Side-chain replacements in a nanobody against a methyltransferase domain-containing protein

The target is a methyltransferase domain-containing protein, and the sequence used here may be just one domain of it. Its site combines a stretch of strands and loops with neighboring helices, offering exposed backbone, hydrophobic side chains and scattered polar groups.

Target sequence: MVKEHLAQNIIELYQIYAQEWIELRGKGLSEKVWLDRFLSLLPSSANILDLGCGSGQPIAAYFIAQGYQITGVDASEYMIEMARQSFPEHIWVQQDFREYFTEQKFQGVLAWDSFFHLTPDDQRKMFKRFAEYAQSGTALMFSSGPEQGEAIGSLFGEPLYHASLSVEEYQTLLQDNGFKLIKMIAEDVECTGHTIWLAQYL

Starting nanobody (VHH): EVQLQESGGGLVQAGGSLRLSCAASGSPNLMATFGWYRQAPGKQREVVAVIFWTNERPYVDSVKGRFTISRDNAKNTVYLQMNSLKPEDTAVYYCNVFDERRDQANEWGKGTLVTVSS

Here is the predicted structure of the unmutated complex.
């Protein structure tokens, strides 16, 4: 209950500090190896849903340069306005992605460095939603913490909430919602220590 | 209550080096996200470098390649190694962490002054 308040504050944090975050994040692409693995599961010119897309840099920009069609979802009006200005031929939705409901199916679904800001319960709920976005062959990729727990840090002088489920629970959630795990690496030294999950809808 | 003490500032010639320290008392989770910030005279406080709980360590462009953020959990201390200092790095430097007792980030402290002379 108290943790839900801190998790909700993440939306406001990135809205208020959007420009500072963009400058801090930069345009480097340390995750490229994983993005290429993700793309290798998709047909040419596939439609990709990017949950927590920010301004579209650097990840959606990479997908766009590779010829993919992007639908990006982010709660920050500032981020979405930047994405629309930068990539007007793609779809950018201002929405909390916990509440993004659509009948559209996607060939790729990404929740990179966005999913772990959700509470454990909200994370559990999202797996049904991932299945609702999916069709046969859809690739899903998300990042998490390396083990079960919550961690609350500070960014820009504000609380920054993170949570992760256990490896076993993520595996169960994927399986129960129609995804086959393709690759998982905990604390991947080749990706700055990220824990990454790549799965495919059956 | 988490209490922070920044130290390591001083007067240094351009091209020099300093190592800032942020000692935390209480029981902060230094494996969580934290960062170094600075405020130059007449300017707003800005982020300098962050170490995320995922261990990713982004830096603003103006300090990339010159500054290194790190932590030593055994000593409850975080560091900012500053090399190749420039007059533009002159500022009061602050660290900031989450205080679980207060359910909020710590108030900004006094910081540590870094003056880089040309």
């Amino acid at each position: 209950m108290v943790k839900e308040h801190l998790a909700q504050n993440i939306i406001e944090l990135y809205q208020i500090y959007a420009q500072e975050w963009i400058e801090l994040r930069g345009k480097g692409l340390s995750e490229k190896v994983w993005l290429d693995r993700f793309l290798s599961l998709l047909p040419s010119s596939a439609n990709i849903l990017d949950l927590g897309c920010g301004s579209g840099q650097p990840i959606a920009a990479y997908f766009i340069a590779q010829g993919y069609q992007i639908t990006g979802v982010d709660a920050s009006e500032y981020m979405i306005e930047m994405a629309r200005q930068s990539f007007p031929e793609h779809i950018w939705v201002q929405q909390d992605f916990r509440e993004y409901f659509t009948e559209q199916k996607f060939q790729g679904v990404l929740a990179w460095d966005s999913f772990f800001h959700l509470t454990p319960d909200d994370q559990r709920k999202m797996f049904k939603r991932f299945a609702e976005y999916a069709q046969s062959g859809t690739a899903l990729m998300f990042s998490s913490g390396p083990e079960q727990g919550e961690a609350i840090g500070s960014l820009f002088g504000e609380p920054l909430y993170h949570a992760s489920l256990s490896v076993e629970e993520y595996q169960t959630l994927l399986q129960d919602n129609g995804f086959k795990l393709i690759k998982m690496i905990a604390e991947d030294v080749e990706c700055t220590g990220h824990t990454i999950w790549l799965a495919q809808y059956l | 209550e988490v209490q922070l003490q920044e130290s390591g500032g001083g007067l240094v010639q351009a091209g020099g080096s300093l190592r800032l320290s942020c000692a935390a008392s209480g029981s902060p989770n230094l494996m969580a996200t934290f960062g170094w910030y600075r405020q130059a005279p007449g300017k707003q406080r800005e982020v300098v470098a962050v170490i995320f709980w995922t261990n990713e360590r982004p830096y603003v462009d103006s300090v990339k390649g010159r500054f290194t953020i790190s932590r030593d959990n055994a000593k409850n201390t975080v560091y900012l190694q500053m090399n190749s200092l420039k007059p533009e790095d002159t500022a009061v430097y602050y660290c900031n962490v989450f205080d679980e007792r207060r359910d909020q980030a710590n108030e900004w402290g006094k910081g540590t002054l870094v003056t880089v002379s040309s």

Numbering is sequential along each chain, with no antibody scheme applied. All structures here are modeled, and every statement about binding is a prediction drawn from the modeled interface, not a measurement.

At the start, the binder's CDR2 reaches target W21, L24, F116 and H162, while CDR3 lies along target I152 to P159. Binder T33 in CDR1 pairs with the backbone of target S154, and framework Y37 and V47 meet target F156. Replacements are always in the binder, and each variant is built on the running best and compared with it.

1. The replacements are T to A at position 33, T to F at position 54 and E to H at position 56. Binder T33 pairs with target S154 and touches L160, T54 rests on target F116, and E56 lies against target T192 and H194, near the like charge of D113. Predicted binding is much weaker, so the starting design stays. The model cannot place this variant reliably, which leaves no contacts to explain the loss.

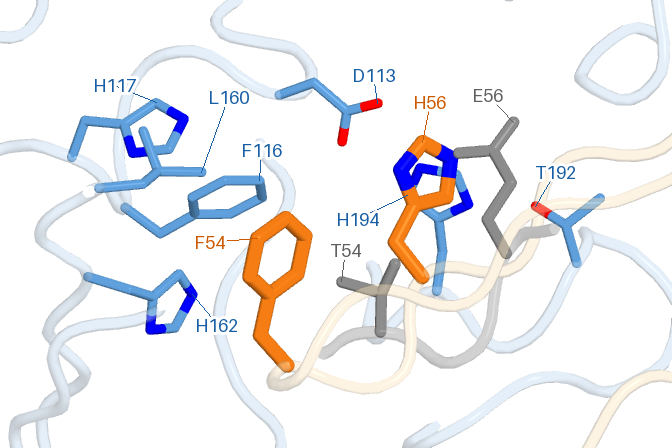
E to H at position 56 and T to F at position 54 with target D113, F116, H162 and H194, showing old side chains in gray, new ones in orange and target residues in blue. These views use one predicted model apiece and draw its polar contacts as dashes; the discussion ignores those that don't recur across predictions.

2. This variant has Y to W at position 59 and F to Y at position 98. Binder Y59 grazes target L24, while F98 sits among target L6, I152, G153 and P159. The pair is predicted to destabilize the complex greatly and is dropped. No dependable pose emerges. A hydroxyl may suit the nonpolar surroundings of position 98 poorly, but the larger ring at 59 could also matter.

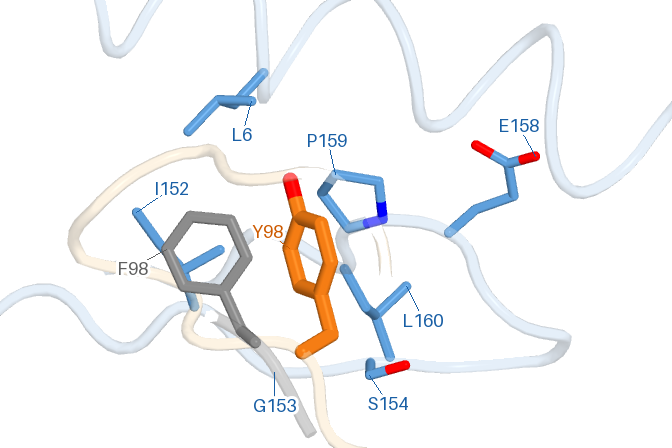
F to Y at position 98 with target L6, I152 and P159, the variant laid onto the earlier design's pose.

3. Here T to I at position 33 and T to I at position 54 accompany F to Y at position 98. The old residues meet target S154 and L160, target F116, and the patch around target I152, respectively. The set is computed to be highly unfavorable and is discarded. Its placement is uncertain too. Sharing Y98 with variant 2 makes that residue a suspect, though it is never tried alone.

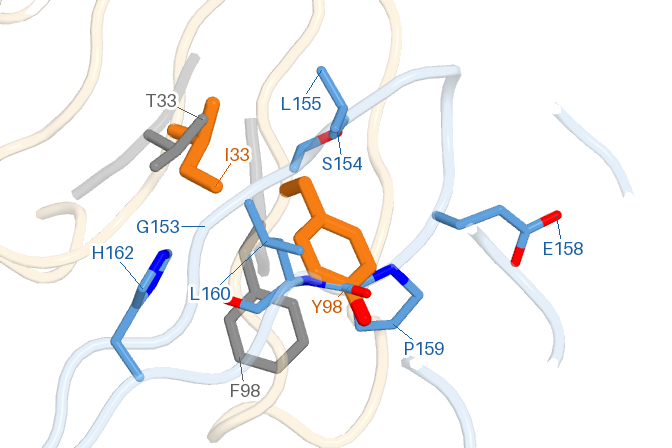
F to Y at position 98 and T to I at position 33 with target S154, P159 and L160, the variant laid onto the earlier design's pose.

4. Next come T to D at position 33, on the residue paired with target S154, and N to S at position 106, which has no steady target contact. Predicted binding is stronger, and this becomes the running best. Binder D33 keeps the backbone pairing, touches target G153 and L160, and adds a hydrogen bond to target H162. Elsewhere, binder N29 and A32 engage target I152, and binder D103 forms a salt bridge with target K3. Since S106 also stays clear of the target, a short carboxylate accepting a bond from histidine is the likelier explanation, although the replacements are not separated.

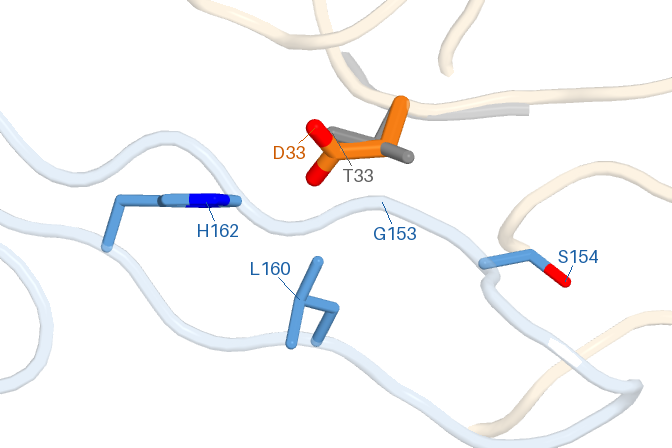
T to D at position 33 with target G153, S154, L160 and H162.

5. The variant combines W to L at position 53, T to Y at position 54 and F to A at position 98. Binder W53 covers target F116, S144, G145, A151 and H162, T54 only brushes F116, T192 and G193, and F98 occupies the patch around target I152. The result is superior by the score, and all three carry forward. Binder L53 touches just H162, Y54 packs against F116, and A98 meets just G153. Binder A105 gains target S154, while N29 and A32 loosen from target I152. Perhaps moving the aromatic bulk from 53 to 54 lets the loop sit better, but the contacts alone do not explain the gain.

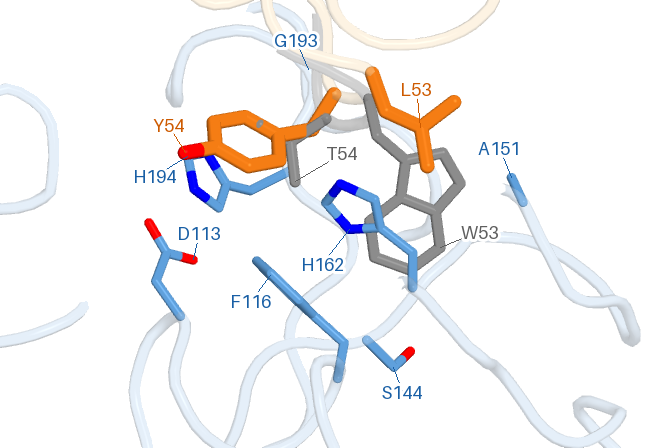
W to L at position 53 and T to Y at position 54 with target F116, S144, A151 and H162.

6. The replacements are A to G at position 32, D to Y at position 33 and N to Q at position 96. Binder A32 skims target I152 and G153, D33 bonds to target S154 and H162, and N96 also bonds to S154. This is expected to be a far weaker binder and is set aside. There is no trustworthy pose, but longer side chains at 33 and 96 may crowd the close approach to the target strand.

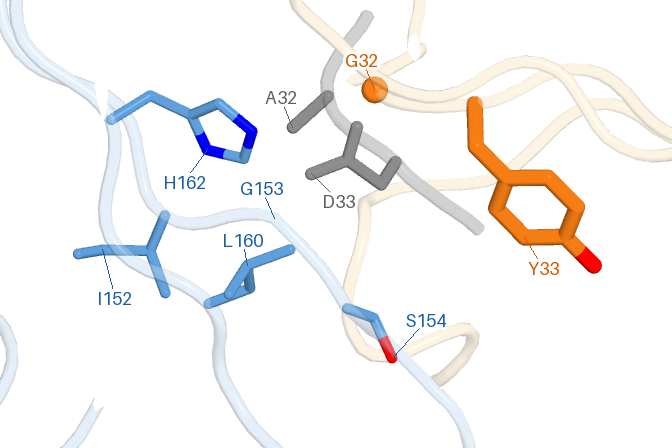
D to Y at position 33 and A to G at position 32 with target I152, S154 and H162.

7. This variant takes A to T at position 32, E to D at position 56 and Y to R at position 59. Binder A32 and Y59 make glancing contact with target I152 and L24, respectively, and E56 is near target D113. It is far inferior by the score and is not kept. The nanobody adopts a different pose, with D56 against target D113 and F116 and bonded to H117 and H162. Binder T32 has no steady partner, and R59 brushes target T192 and G193. The new bonds apparently cannot make up for the rearrangement.

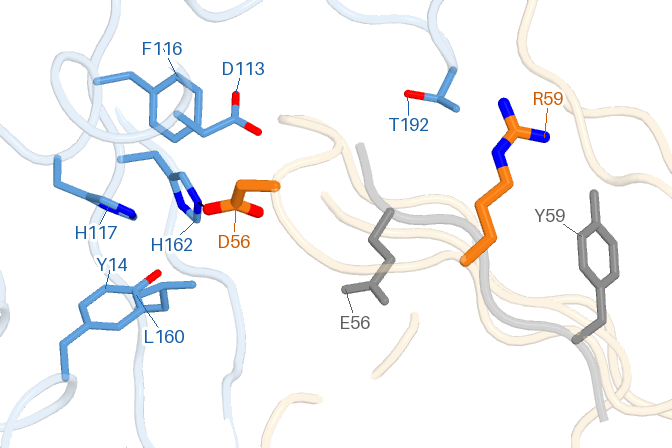
E to D at position 56 and Y to R at position 59 with target D113, F116, H117 and H162, the old binder laid onto the new pose.

8. Here the replacements are N to S at position 55, where the binder just grazes target T192, and E to D at position 100, which lacks a steady contact. Predicted binding is essentially unchanged, so the running best remains variant 5. Binder S55 now rests against target H194, and D100 still has no partner. That light contact seems to add little in this setting.

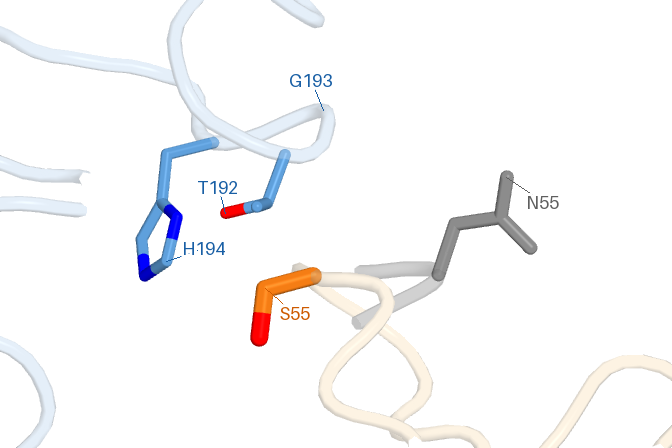
N to S at position 55 with target T192, G193 and H194.

9. The variant brings together A to T at position 32, N to S at position 96 and A to Q at position 98. Binder A32 skims target I152, N96 bonds to target S154, and A98 touches target G153. The combination is predicted to destabilize the complex severely and is dropped. Binder T32 packs against I152, S96 keeps the S154 bond, and Q98 spreads over I152, G153, S154 and P159. Binder S106 gains bonds to target S154 and G157, but A105 loses target S154, G157 and E158. This suggests that CDR3 is reseated less favorably despite its new contacts.

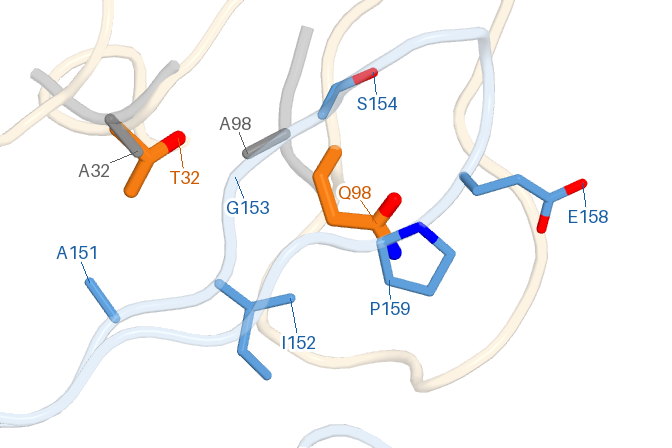
A to Q at position 98 and A to T at position 32 with target I152, G153, S154 and P159.

10. Next are A to V at position 32, N to I at position 55 and D to T at position 103. Binder A32 and N55 lightly touch target I152 and T192, respectively, and D103 lies against I152. Predicted binding is far weaker, and none is retained. With no reliable pose, the cause is open, though a branched residue at 32, as in variants 7 and 9, may sit poorly next to the backbone pairing.

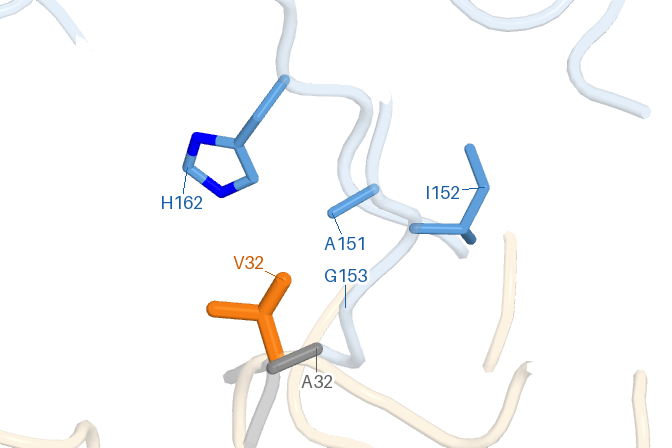
A to V at position 32 with target A151, I152 and G153, the variant laid onto the earlier design's pose.

11. This variant has P to W at position 58, D to Y at position 103 and A to T at position 105. Binder P58 contacts target L24, D103 contacts target I152, and A105 fits against target S154, G157 and E158. The set is computed to be very unfavorable and is discarded. The model settles on no convincing arrangement. Every replacement adds bulk at an existing contact, so crowding is plausible.

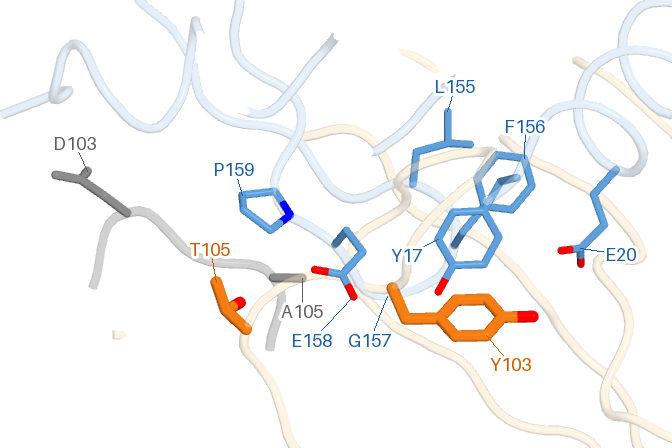
D to Y at position 103 and A to T at position 105 with target F156, G157 and E158, the variant laid onto the earlier design's pose.

12. The replacements are F to I at position 52, N to S at position 55 and P to L at position 58. Binder F52 touches target W21, L24, L155 and L160, N55 grazes target T192, and P58 meets L24. Together they are predicted to stabilize the complex, giving a new running best. Binder I52 keeps W21 and L155, L58 spans W21, L24 and R25, and S55 hydrogen-bonds to target D113 and H194. Binder Y54 also reaches target S164, and E56 bonds to target S30 while nearing the like charge of E31. Because S55 brought no gain in variant 8, the aliphatic pair may reseat CDR2 so that the serine can find its partners.

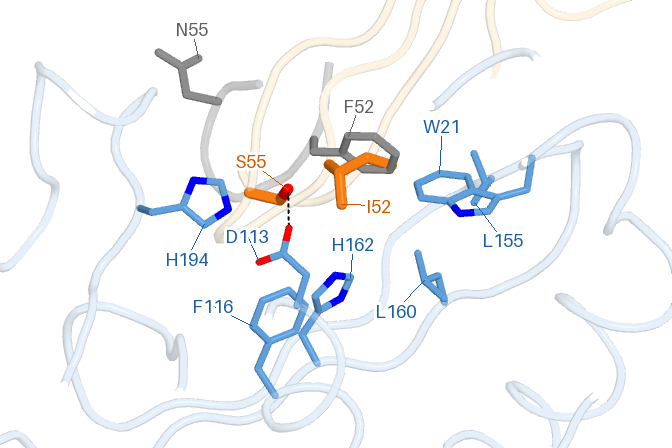
F to I at position 52 and N to S at position 55 with target W21, D113, L155 and H194.

13. Here Y to A at position 54 comes with Y to I at position 59. Binder Y54 lies across target F116, S144, G145, P146, H162 and S164, whereas Y59 only brushes target L24. This is expected to be a weaker binder and is not kept. Binder A54 makes no steady contact, and I59 remains marginal. Binder L53 picks up F116, but S55 loses its bonds and I52 leaves target L155. Removing the ring probably costs both its own packing and support for the loop.

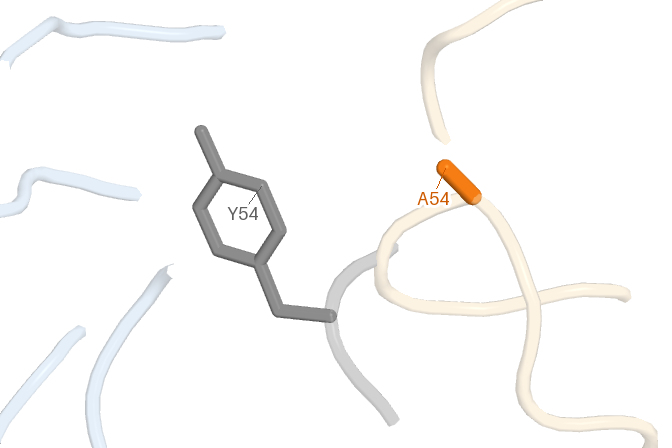
Y to A at position 54, the old binder laid onto the new pose, with no target residue close enough to draw.

14. The variant carries D to E at position 33, S to N at position 55 and E to L at position 56. Binder D33 bonds to target S154 and H162, S55 to target D113 and H194, and E56 to target S30, near acidic E31 and D113. It is inferior by the score, so variant 12 stays. Binder E33 keeps the H162 bond but loses the backbone pairing, N55 merely grazes target T192, and L56 packs there without the S30 bond. Any relief of charge repulsion seems outweighed by the lost hydrogen bonds.

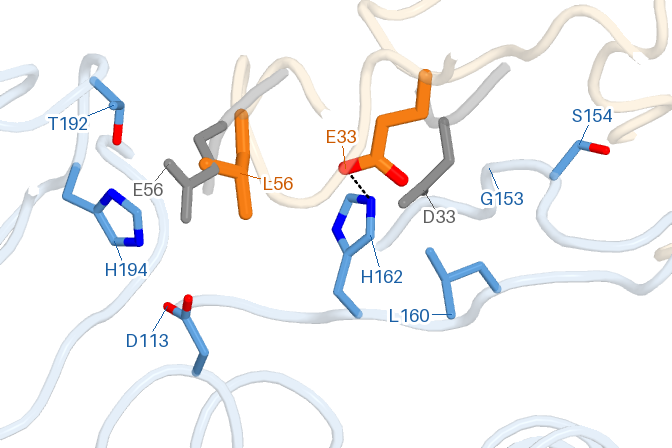
D to E at position 33 and E to L at position 56 with target S154, H162, D113 and T192.

15. The replacements are L to I at position 53, which touches target H162, and N to L at position 96, which bonds to target S154. Predicted binding is much weaker, and both are dropped. The pose shifts, with I53 on target A151 and H162 and L96 against target Y14. Binder D33 trades its usual bonds for others to the backbone of S154 and L155, and binder Y37 loses its bond to target F156. Leucine's side chain cannot hydrogen-bond, which may let the binder slip along the strand.

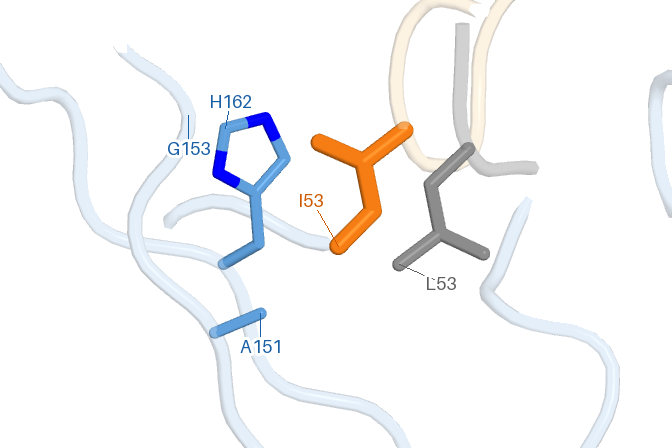
L to I at position 53 with target A151, G153 and H162.

16. This variant has Y to F at position 54, S to G at position 55 and A to K at position 105. Binder Y54 covers the surface from target F116 to S164, S55 bonds to target D113 and H194, and A105 nestles against target S154, G157 and E158. The set is computed to be strongly unfavorable and is set aside. Binder F54 keeps the ring's contacts except S164, G55 loses the bonds, and K105 forms a salt bridge with E158 but leaves S154 and G157. Binder I52 also comes off target W21 and L155. An exposed salt bridge is probably poor compensation for these losses.

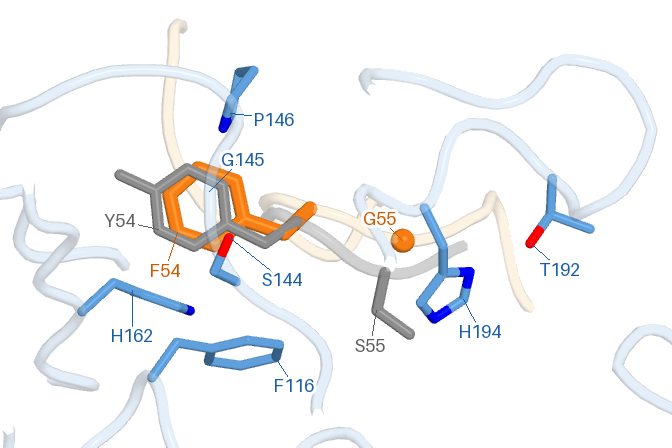
Y to F at position 54 and S to G at position 55 with target F116, P146, H162 and H194.

17. Next come N to S at position 29, S to N at position 55 and Y to F at position 59. Binder N29 and Y59 just brush target A151 and L24, respectively, while S55 bonds to target D113 and H194. The variant is predicted to destabilize the complex and is not retained. Binder S29 and F59 stay peripheral, and N55 again only grazes target T192. Binder V50 and I52 lose target L155, and Y54 loses target H162. Together with variant 14, this suggests that serine suits position 55 once the loop carries I52 and L58.

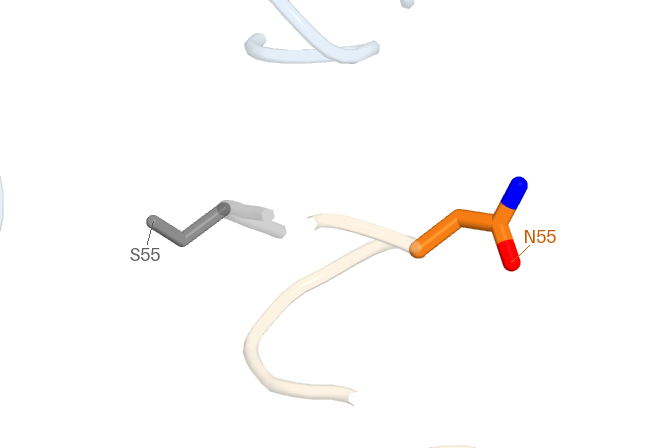
S to N at position 55, the old binder laid onto the new pose, with no target residue near enough to show.

18. The replacements are D to H at position 33, V to L at position 50 and Y to L at position 54. Binder D33 bonds to target S154 and H162, V50 touches target L24 and L155, and Y54 covers the surface around target F116 and P146. This is expected to be a much weaker binder and is discarded. No reliable placement is found, so blame cannot be assigned, though both the carboxylate and the broad ring are gone.

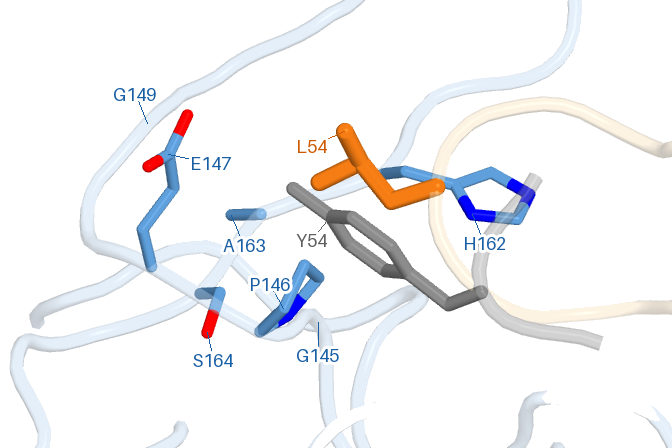
Y to L at position 54 with target G145, P146, H162 and S164.

The overall best is variant 12, with a confidently modeled interface and predicted binding far stronger than at the start. It carries D33 and S106 from variant 4, L53, Y54 and A98 from variant 5, and its own I52, S55 and L58.

Final sequence: EVQLQESGGGLVQAGGSLRLSCAASGSPNLMADFGWYRQAPGKQREVVAVIILYSERLYVDSVKGRFTISRDNAKNTVYLQMNSLKPEDTAVYYCNVADERRDQASEWGKGTLVTVSS

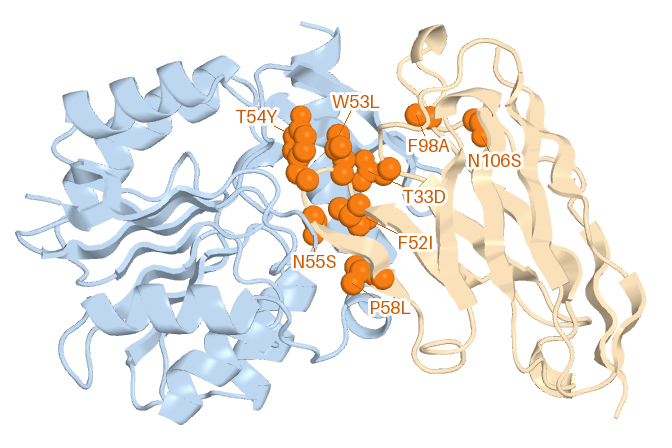
The whole final complex, with the target in pale blue, the binder in pale orange and side chains that differ from the start as orange spheres.

Because replacements come in groups, the preferences at single positions are inferences. Along the target strand around S154, the predictions favor short polar side chains: binder D33, pairing with the backbone and bonding to target H162, and N96, bonding to S154. Alanines at binder positions 32, 98 and 105 appear to allow a close approach, while framework Y37, V47 and W108 hold target F156 and G157.

On the hydrophobic patch of target W21, L24 and L155, the predictions favor aliphatic residues, namely binder V50, I52 and L58. The rest of CDR2 does best with leucine at 53, a tyrosine ring at 54 across target F116 and P146, and, in that setting, serine at 55 between target D113 and H194. Binder E56 bonds to target S30, and no variant replacing it comes out ahead despite the nearby acids.

The predictions argue against bulk at binder positions 32, 33 and 105, a nonpolar residue at 96, and giving up the tyrosine at 54 or the serine at 55. They also disfavor new hydrogen bonds or salt bridges that come at the cost of the backbone pairing or the hydrophobic packing.